# Editing a nanobody against an ACT domain-containing protein

A proline is the landmark of this binding site, its rigid ring sitting in a loop beside strands rich in acidic residues. The target was an ACT domain-containing protein from a Gemmatimonadota bacterium, and the binder was a nanobody.

Target sequence: MIARYRLSALMENSSALLLRFFACLVRHRIEILGIACTNPAGSPVYEMELSVRADADHVRRAVKQIGAFVGVVEIDYRMEEDDAPQVPSSRGGS

Starting binder sequence: QVQLQESGGGLVQAGGSLRLSCAASGSFFSINNMGWYRQAPGKQRELLASIRWSGRTNYADSVKDRFTISRDNAKNTVYLQINSLKPEDTAVYYCNSIMYLSSRDRINYWGQGTQVTVSS

Co-folded model of the target and the binder:
């Protein structure tokens, strides 16, 4: 079933690795909704956060393959909850 | 080389709260992950929570409803808010940080710990 996922990877900053990373996502038909990349100053390892829409099995397989890449420290994924704001109960209001 | 200094521990009554802090200092390039562990007498040190530079958090199931980790990257400081304390939370709480040298090499740094004692 198609749902939204947040992928989080800790990986080396390498153009070849980045190319393999995104090619793997495309090959598994993973639609990228957003990308954020952050890295502490001077770190050879940076964090890649992606919001994606895909089939659950496609995400699972892609994450498994990427986790085996040389230069990837770790990668995981979580299904995204509804993006509705934190709201009080329907009786509370405001 | 990184030094970690914990603070905020102490004696508190059951049901109370504490906020632990851990400041990282020294010569360092980057600290990707920081976390909190605890060790009670006679028990193994257990991971409670961790937080990446990006703010992504992970929690042990035993504490996820009572503990909140956060960090301030400008101060190289990580915090642990511990609520609804129980006597079984009595332990030495340790800060940990990870400095990655590459995808295959990392250095773990540990603080000396801060005692949390919860009275009934």
């Amino acid at each position: 079933m198609i749902a939204r996922y947040r992928l989080s990877a800790l990986m080396e900053n390498s153009s070849a690795l980045l190319l393999r990373f995104f090619a793997c996502l495309v090959r598994h038909r993973i639609e990228i909704l957003g990308i954020a990349c952050t890295n502490p100053a001077g770190s050879p390892v940076y964090e890649m956060e992606l919001s994606v829409r895909a089939d659950a099995d496609h995400v699972r397989r892609a994450v498994k393959q990427i986790g085996a890449f040389v230069g990837v420290v770790e990668i995981d994924y979580r299904m995204e909850e509804d993006d509705a704001p934190q709201v009080p109960s329907s009786r509370g209001g405001s | 080389q990184v030094q970690l200094q914990e603070s905020g521990g102490g004696l508190v009554q059951a049901g109370g709260s504490l906020r632990l802090s851990c400041a990282a200092s020294g010569s360092f390039f980057s600290i990707n992950n920081m976390g909190w562990y605890r060790q009670a007498p006679g028990k193994q040190r257990e991971l409670l929570a961790s937080i990446r530079w990006s703010g992504r958090t992970n929690y042990a199931d035993s504490v996820k409803d009572r503990f909140t980790i956060s960090r301030d990257n400008a101060k190289n400081t990580v915090y642990l808010q511990i609520n609804s304390l129980k006597p079984e939370d009595t332990a030495v709480y340790y800060c940990n940080s990870i400095m990655y040298l590459s995808s295959r090499d990392r250095i773990n740094y540990w603080g000396q710990g801060t005692q949390v004692t919860v009275s009934s």

All structures and changes in binding described here were computed, not measured. Numbering runs sequentially along each chain rather than by an antibody scheme. Each step edited the template, meaning the best design so far, and was compared with it.

Step 1. With S30->L in CDR1 and R56->W in CDR2, predicted affinity went up. Leucine still lay against target P40 and S43, though without serine's hydrogen bond to S43. Binder R56 had formed a salt bridge with target D76 but sat near the like-charged target R78. Tryptophan instead spread across target R6, S8, D76, Y77 and R78, plausibly replacing repulsion with broad packing. Nearby, binder R52 gained a hydrogen bond to the target S8 backbone and binder S54 one to target E49, while binder N58 lost its bond to R78. Both edits entered the template, their separate effects unknown.

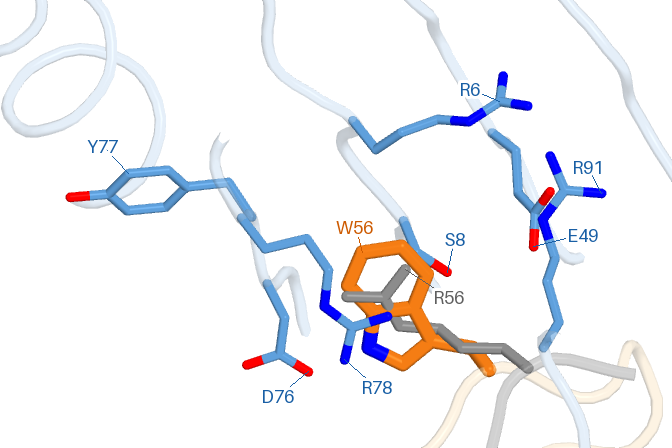
R56->W is shown among target R6, S8, D76, Y77 and R78, with the old side chain gray, the new one orange and target residues blue. The close-ups each come from a single predicted structure, whose polar contacts are dashed; a bond that most other predictions lack is treated as absent in the text.

Step 2. What R52->V in CDR2 and R104->Y in CDR3 produced was far weaker predicted binding. Binder R52 had hydrogen-bonded to target S8, rested against L10 and E47, and formed salt bridges with E74 and D76, whereas binder R104 only grazed target V70. Short, neutral valine probably could not replace that network, but the variant had no reliable pose to inspect. The template was kept.

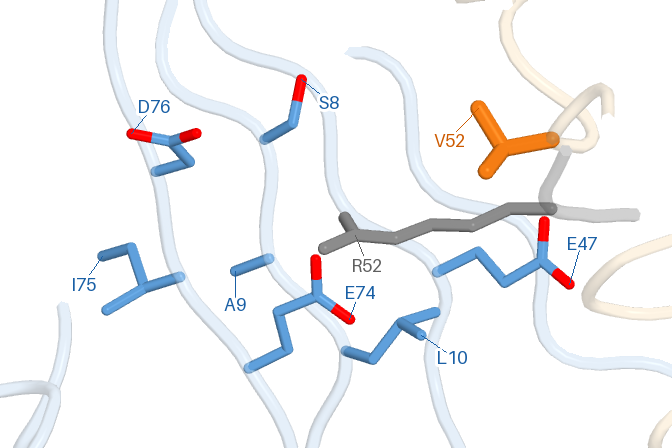
R52->V is shown with target S8, L10, E47, E74 and D76.

Step 3. Should the binder carry Y100->D and S103->V in CDR3, the prediction ran, its affinity would fall steeply. Binder Y100 had covered a hydrophobic patch of target L10, V45 and V73, and binder S103 had hydrogen-bonded to target E12. Burying aspartate against nonpolar groups is costly, and valine has no hydroxyl, so either edit could have hurt. The variant could not be placed with confidence and was dropped.

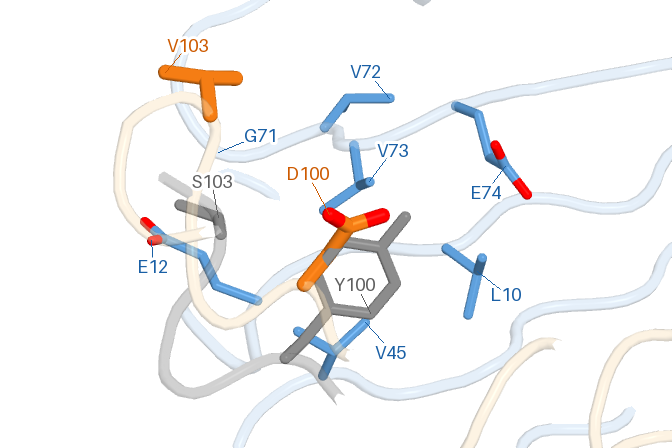
Y100->D and S103->V are laid onto the earlier design's pose, beside target L10, E12, V45 and V73.

Step 4. For predicted binding, R52->K with W56->R in CDR2 was very harmful. Lysine kept the charge but lacked arginine's flat guanidinium group, which can donate hydrogen bonds in several directions. The other edit removed the ring that had covered the target's strands. No dependable pose emerged to help separate these losses, and neither edit was kept.

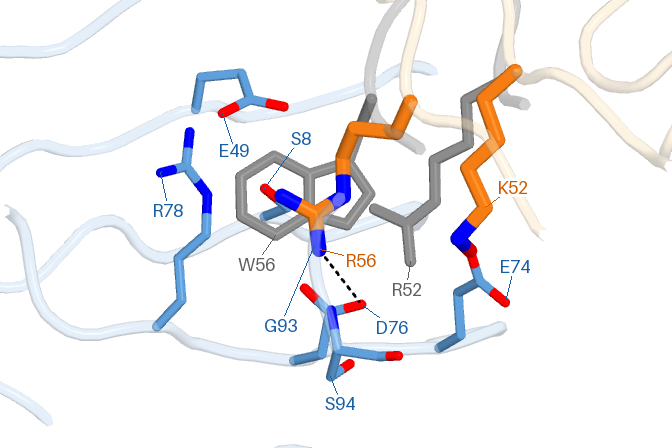
W56->R and R52->K appear with target S8, E49, E74, D76 and R78.

Step 5. When R52->E and G55->K were introduced into the template's CDR2, modelled binding declined sharply. Glutamate would have faced target E74 and D76 with a like charge, probably turning attraction into repulsion. Binder G55 had made no consistent contact, although replacing glycine can strain a loop. The variant's placement was uncertain, and the template stood.

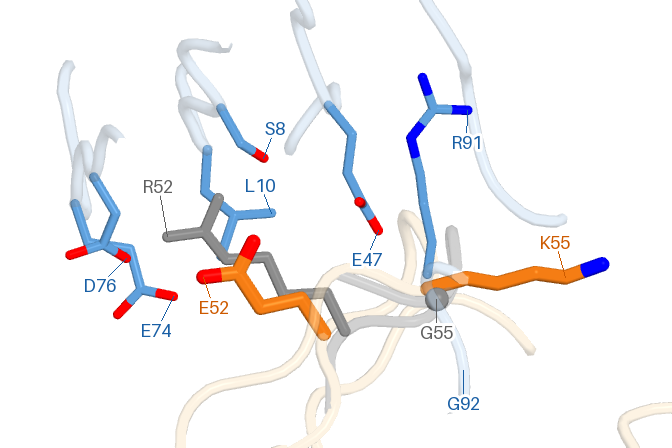
R52->E and G55->K are overlaid on the earlier design's pose, near target S8, E47, E74 and D76.

Step 6. With L30->W in CDR1 and Y59->H in CDR2, predicted affinity rose. Leucine had touched target P40 and S43; tryptophan also reached G42 and P44, and binder W53 gained contact with target N39. Aromatic faces generally pack well on proline rings and the exposed backbone around glycine. Binder position 59 made no steady contact before or after, so W30 was the likelier contributor, though it was not tested alone. Both edits joined the template.

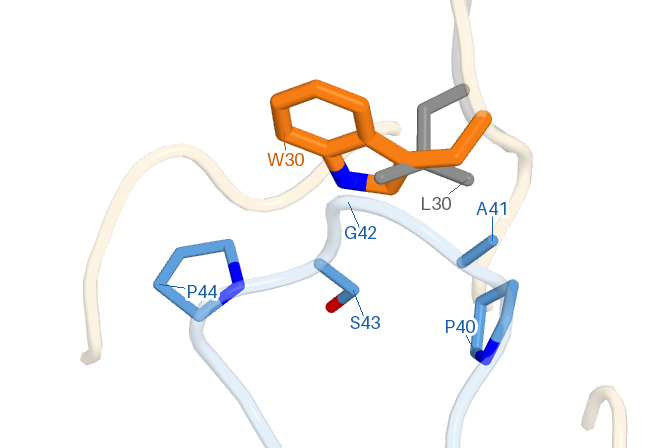
L30->W is shown beside the target loop from P40 to P44.

Step 7. What W56->E and N58->R in CDR2 produced was much weaker computed binding. Binder E56 formed a salt bridge with target R78, and binder R58 formed one with target D76, which asparagine had hardly touched. However, tryptophan's packing vanished, E56 sat near the like-charged target E49, and binder R52 lost its bond to the target S8 backbone and its packing on E74. Binder N33 also lost its hydrogen bond to E74. The new charge pairs apparently could not repay these losses, and the edits were discarded.

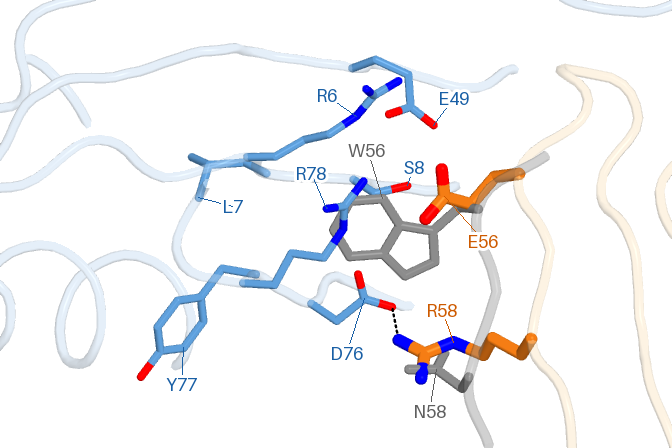
W56->E and N58->R appear among target R6, S8, E49, D76 and R78.

Step 8. Were the binder to carry R52->D in CDR2 and L101->F in CDR3, its affinity was expected to drop heavily. Binder L101 had only brushed target P44, so suspicion fell mainly on aspartate, which is much shorter than arginine and shares the charge of target E74 and D76. There was no trustworthy pose to confirm this, and the template was unchanged.

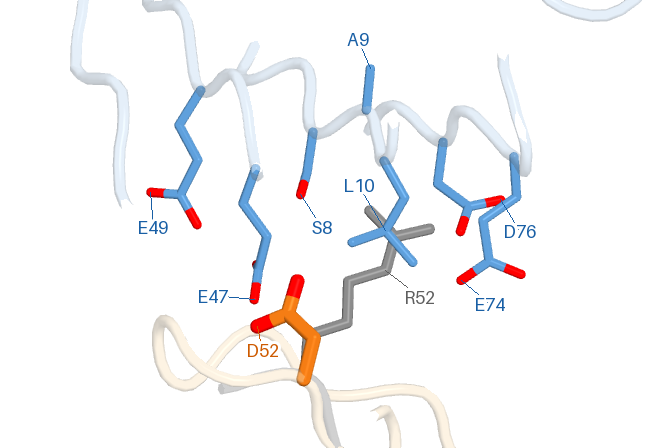
R52->D is laid onto the earlier design's pose, among target S8, L10, E47, E74 and D76.

Step 9. For modelled binding, R52->K with W56->N in CDR2 was severely damaging. As in step 4, arginine's network and tryptophan's broad face were removed together, and the binder found no convincing placement. Small, polar asparagine was unlikely to span the target surface from R6 to R78. Both edits were set aside.

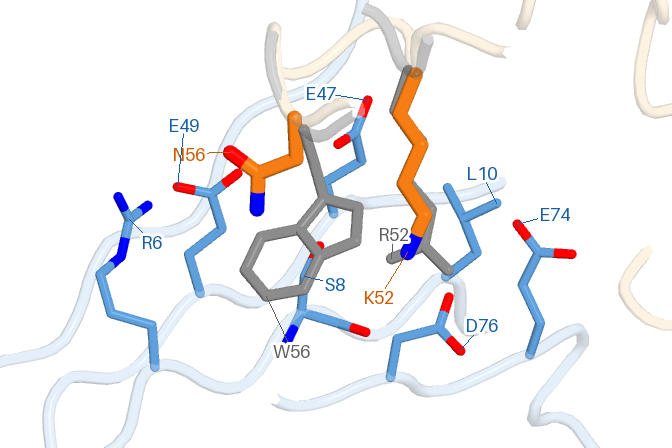
R52->K and W56->N are overlaid on the earlier design's pose, with target R6, S8, E74 and D76.

Step 10. When N32->R in CDR1 and R52->K in CDR2 were introduced, predicted binding fell far below the template's. Binder N32 had hydrogen-bonded to target S43, and a long arginine might not have fitted there. This time binder W56 remained, yet the pose was still unresolved, so its ring could not offset these edits. Neither was retained.

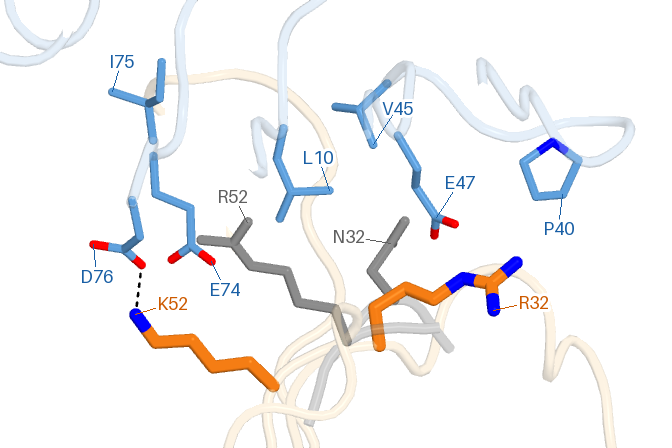
R52->K and N32->R are shown with target L10, P40, E47, E74 and D76.

Step 11. With R52->K and S54->N in CDR2, predicted affinity went down. Of arginine's contacts, lysine kept only the salt bridge to target E74, suggesting that charge alone was insufficient. Binder N54 still bonded to target E49 but lost serine's bonds to E47. The pose shifted, moving binder W53 from target N39 and P40 toward L10 and E47, and binder N32 from target S43 to E47. The template stayed as it was.

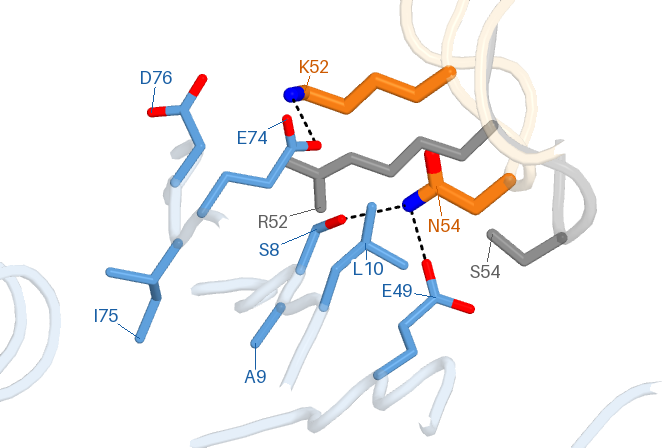
R52->K and S54->N appear beside target S8, L10, E49, E74 and D76.

Step 12. What W30->S in CDR1 and W56->R in CDR2 produced was far weaker predicted binding. Both restored starting residues: binder S30 touched only target P40, and binder R56 regained target D76 along with its unfavorable neighbor R78. Binder R52 also lost its bond to the target S8 backbone. Because binder H59 remained, this step supported the value of the tryptophans as a pair, and they stayed in the template.

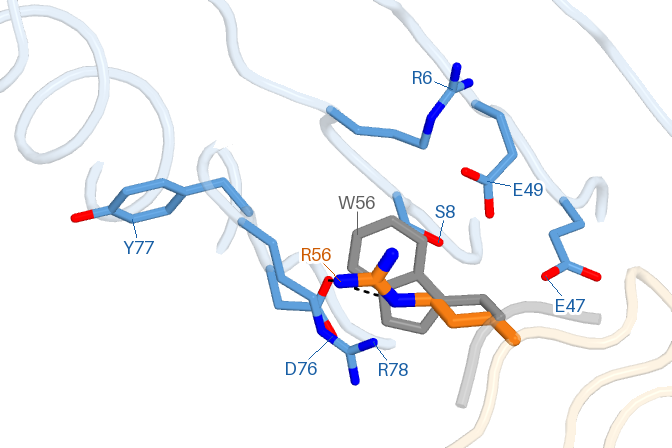
W56->R is shown with target R6, S8, D76, Y77 and R78.

Step 13. Should the binder carry W30->Y in CDR1 and W53->Y in CDR2, its affinity was predicted to hold roughly steady. Binder Y30 covered the same loop residues as tryptophan. Binder Y53 likewise kept the packing on target T38, N39 and P40 and the backbone hydrogen bond to E47. Either aromatic ring seemed adequate at these positions, but without a clear gain the template was retained.

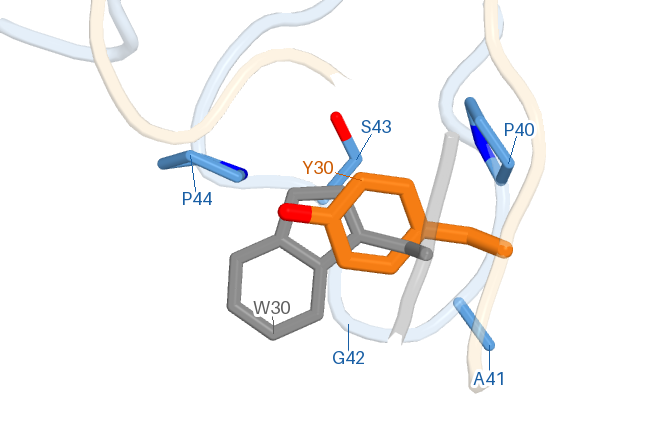
W30->Y appears beside target P40, G42, S43 and P44.

Step 14. For computed binding, L101->P with S103->H in CDR3 was very harmful. Proline skimmed target P44 as leucine had, and histidine kept serine's hydrogen bond to target E12 and its packing on E12 and G71. The contacts therefore did not explain the result, although proline might have constrained the loop. The edits were dropped.

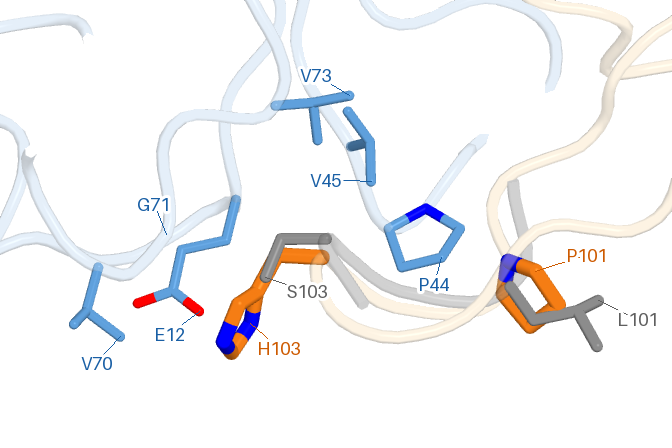
S103->H and L101->P are shown with target E12, P44 and G71.

Step 15. When W30->H in CDR1 and W56->V in CDR2 were introduced into the template, predicted binding declined greatly. Histidine retained only P40 of the target loop while gaining a hydrogen bond to target E47, and valine reached only target D76. The pose moved, and binder R52 lost its bonds to target S8. The larger rings may thus have helped hold the arginine in position, and both were kept.

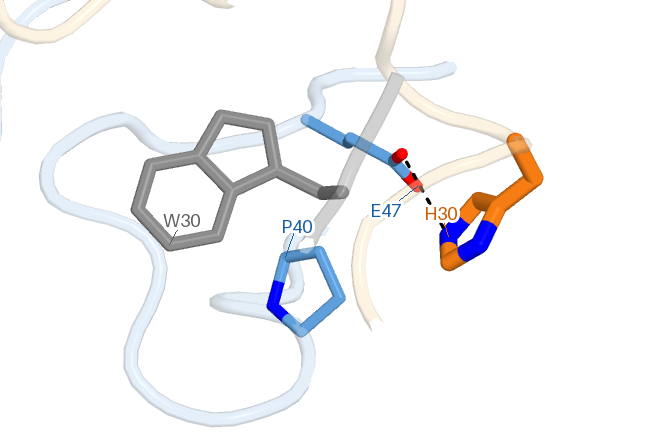
W30->H is shown with target P40 and E47, with the old binder laid onto the new pose.

Step 16. With T57->N in CDR2 and S103->L in CDR3, predicted affinity dropped steeply. Binder position 57 kept its backbone hydrogen bond to target R78. Leucine still lay against target E12 and G71 but could not hydrogen-bond to E12. That loss may have mattered, but the step 14 variant kept the bond and also fared badly, so added bulk was another possibility. Position 103 was never edited alone, and the template stood.

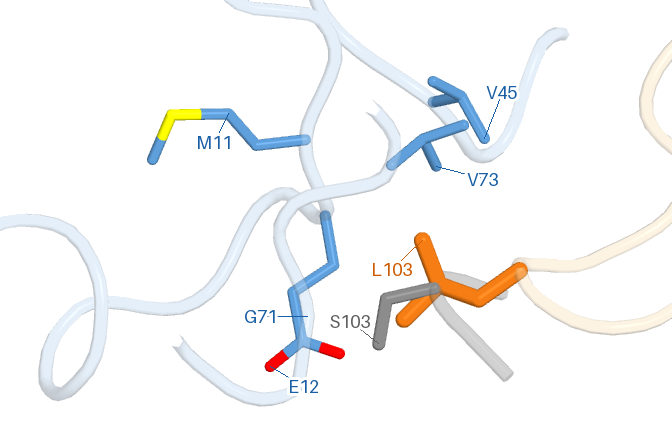
S103->L appears among target M11, E12, G71 and V73.

The best design overall came from step 6 and differed from the start by S30->W, R56->W and Y59->H. It was predicted to bind far better than the starting nanobody, with a confidently modelled interface.

Final binder sequence: QVQLQESGGGLVQAGGSLRLSCAASGSFFWINNMGWYRQAPGKQRELLASIRWSGWTNHADSVKDRFTISRDNAKNTVYLQINSLKPEDTAVYYCNSIMYLSSRDRINYWGQGTQVTVSS

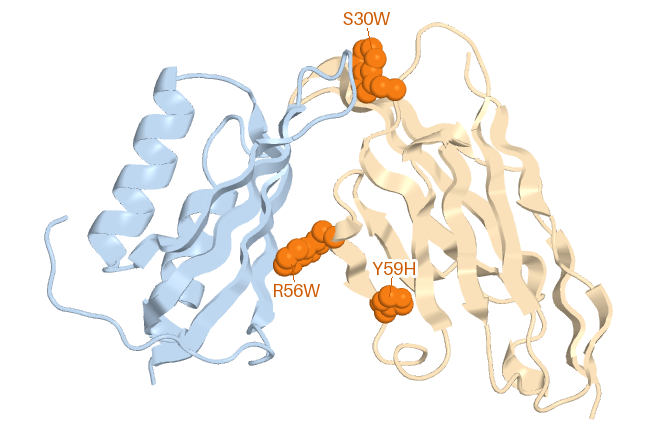
The whole final complex is shown with the target pale blue, the binder pale orange and the side chains that differ from the start as orange spheres.

For this target, the predictions favor an arginine at binder position 52, engaging target S8, E74 and D76, with aromatic residues around it. They favor tryptophan at binder position 56 across the strands, and tryptophan or tyrosine at 30 and 53 against the target's P40 loop. With less direct evidence, they support keeping binder Y100 on the hydrophobic patch and the small polar binder residues N32, S54 and S103 beside target S43, E47 and E12, respectively. They disfavor replacing binder R52, even with lysine, placing acidic side chains near the target's own, or trading broad aromatic packing for salt bridges.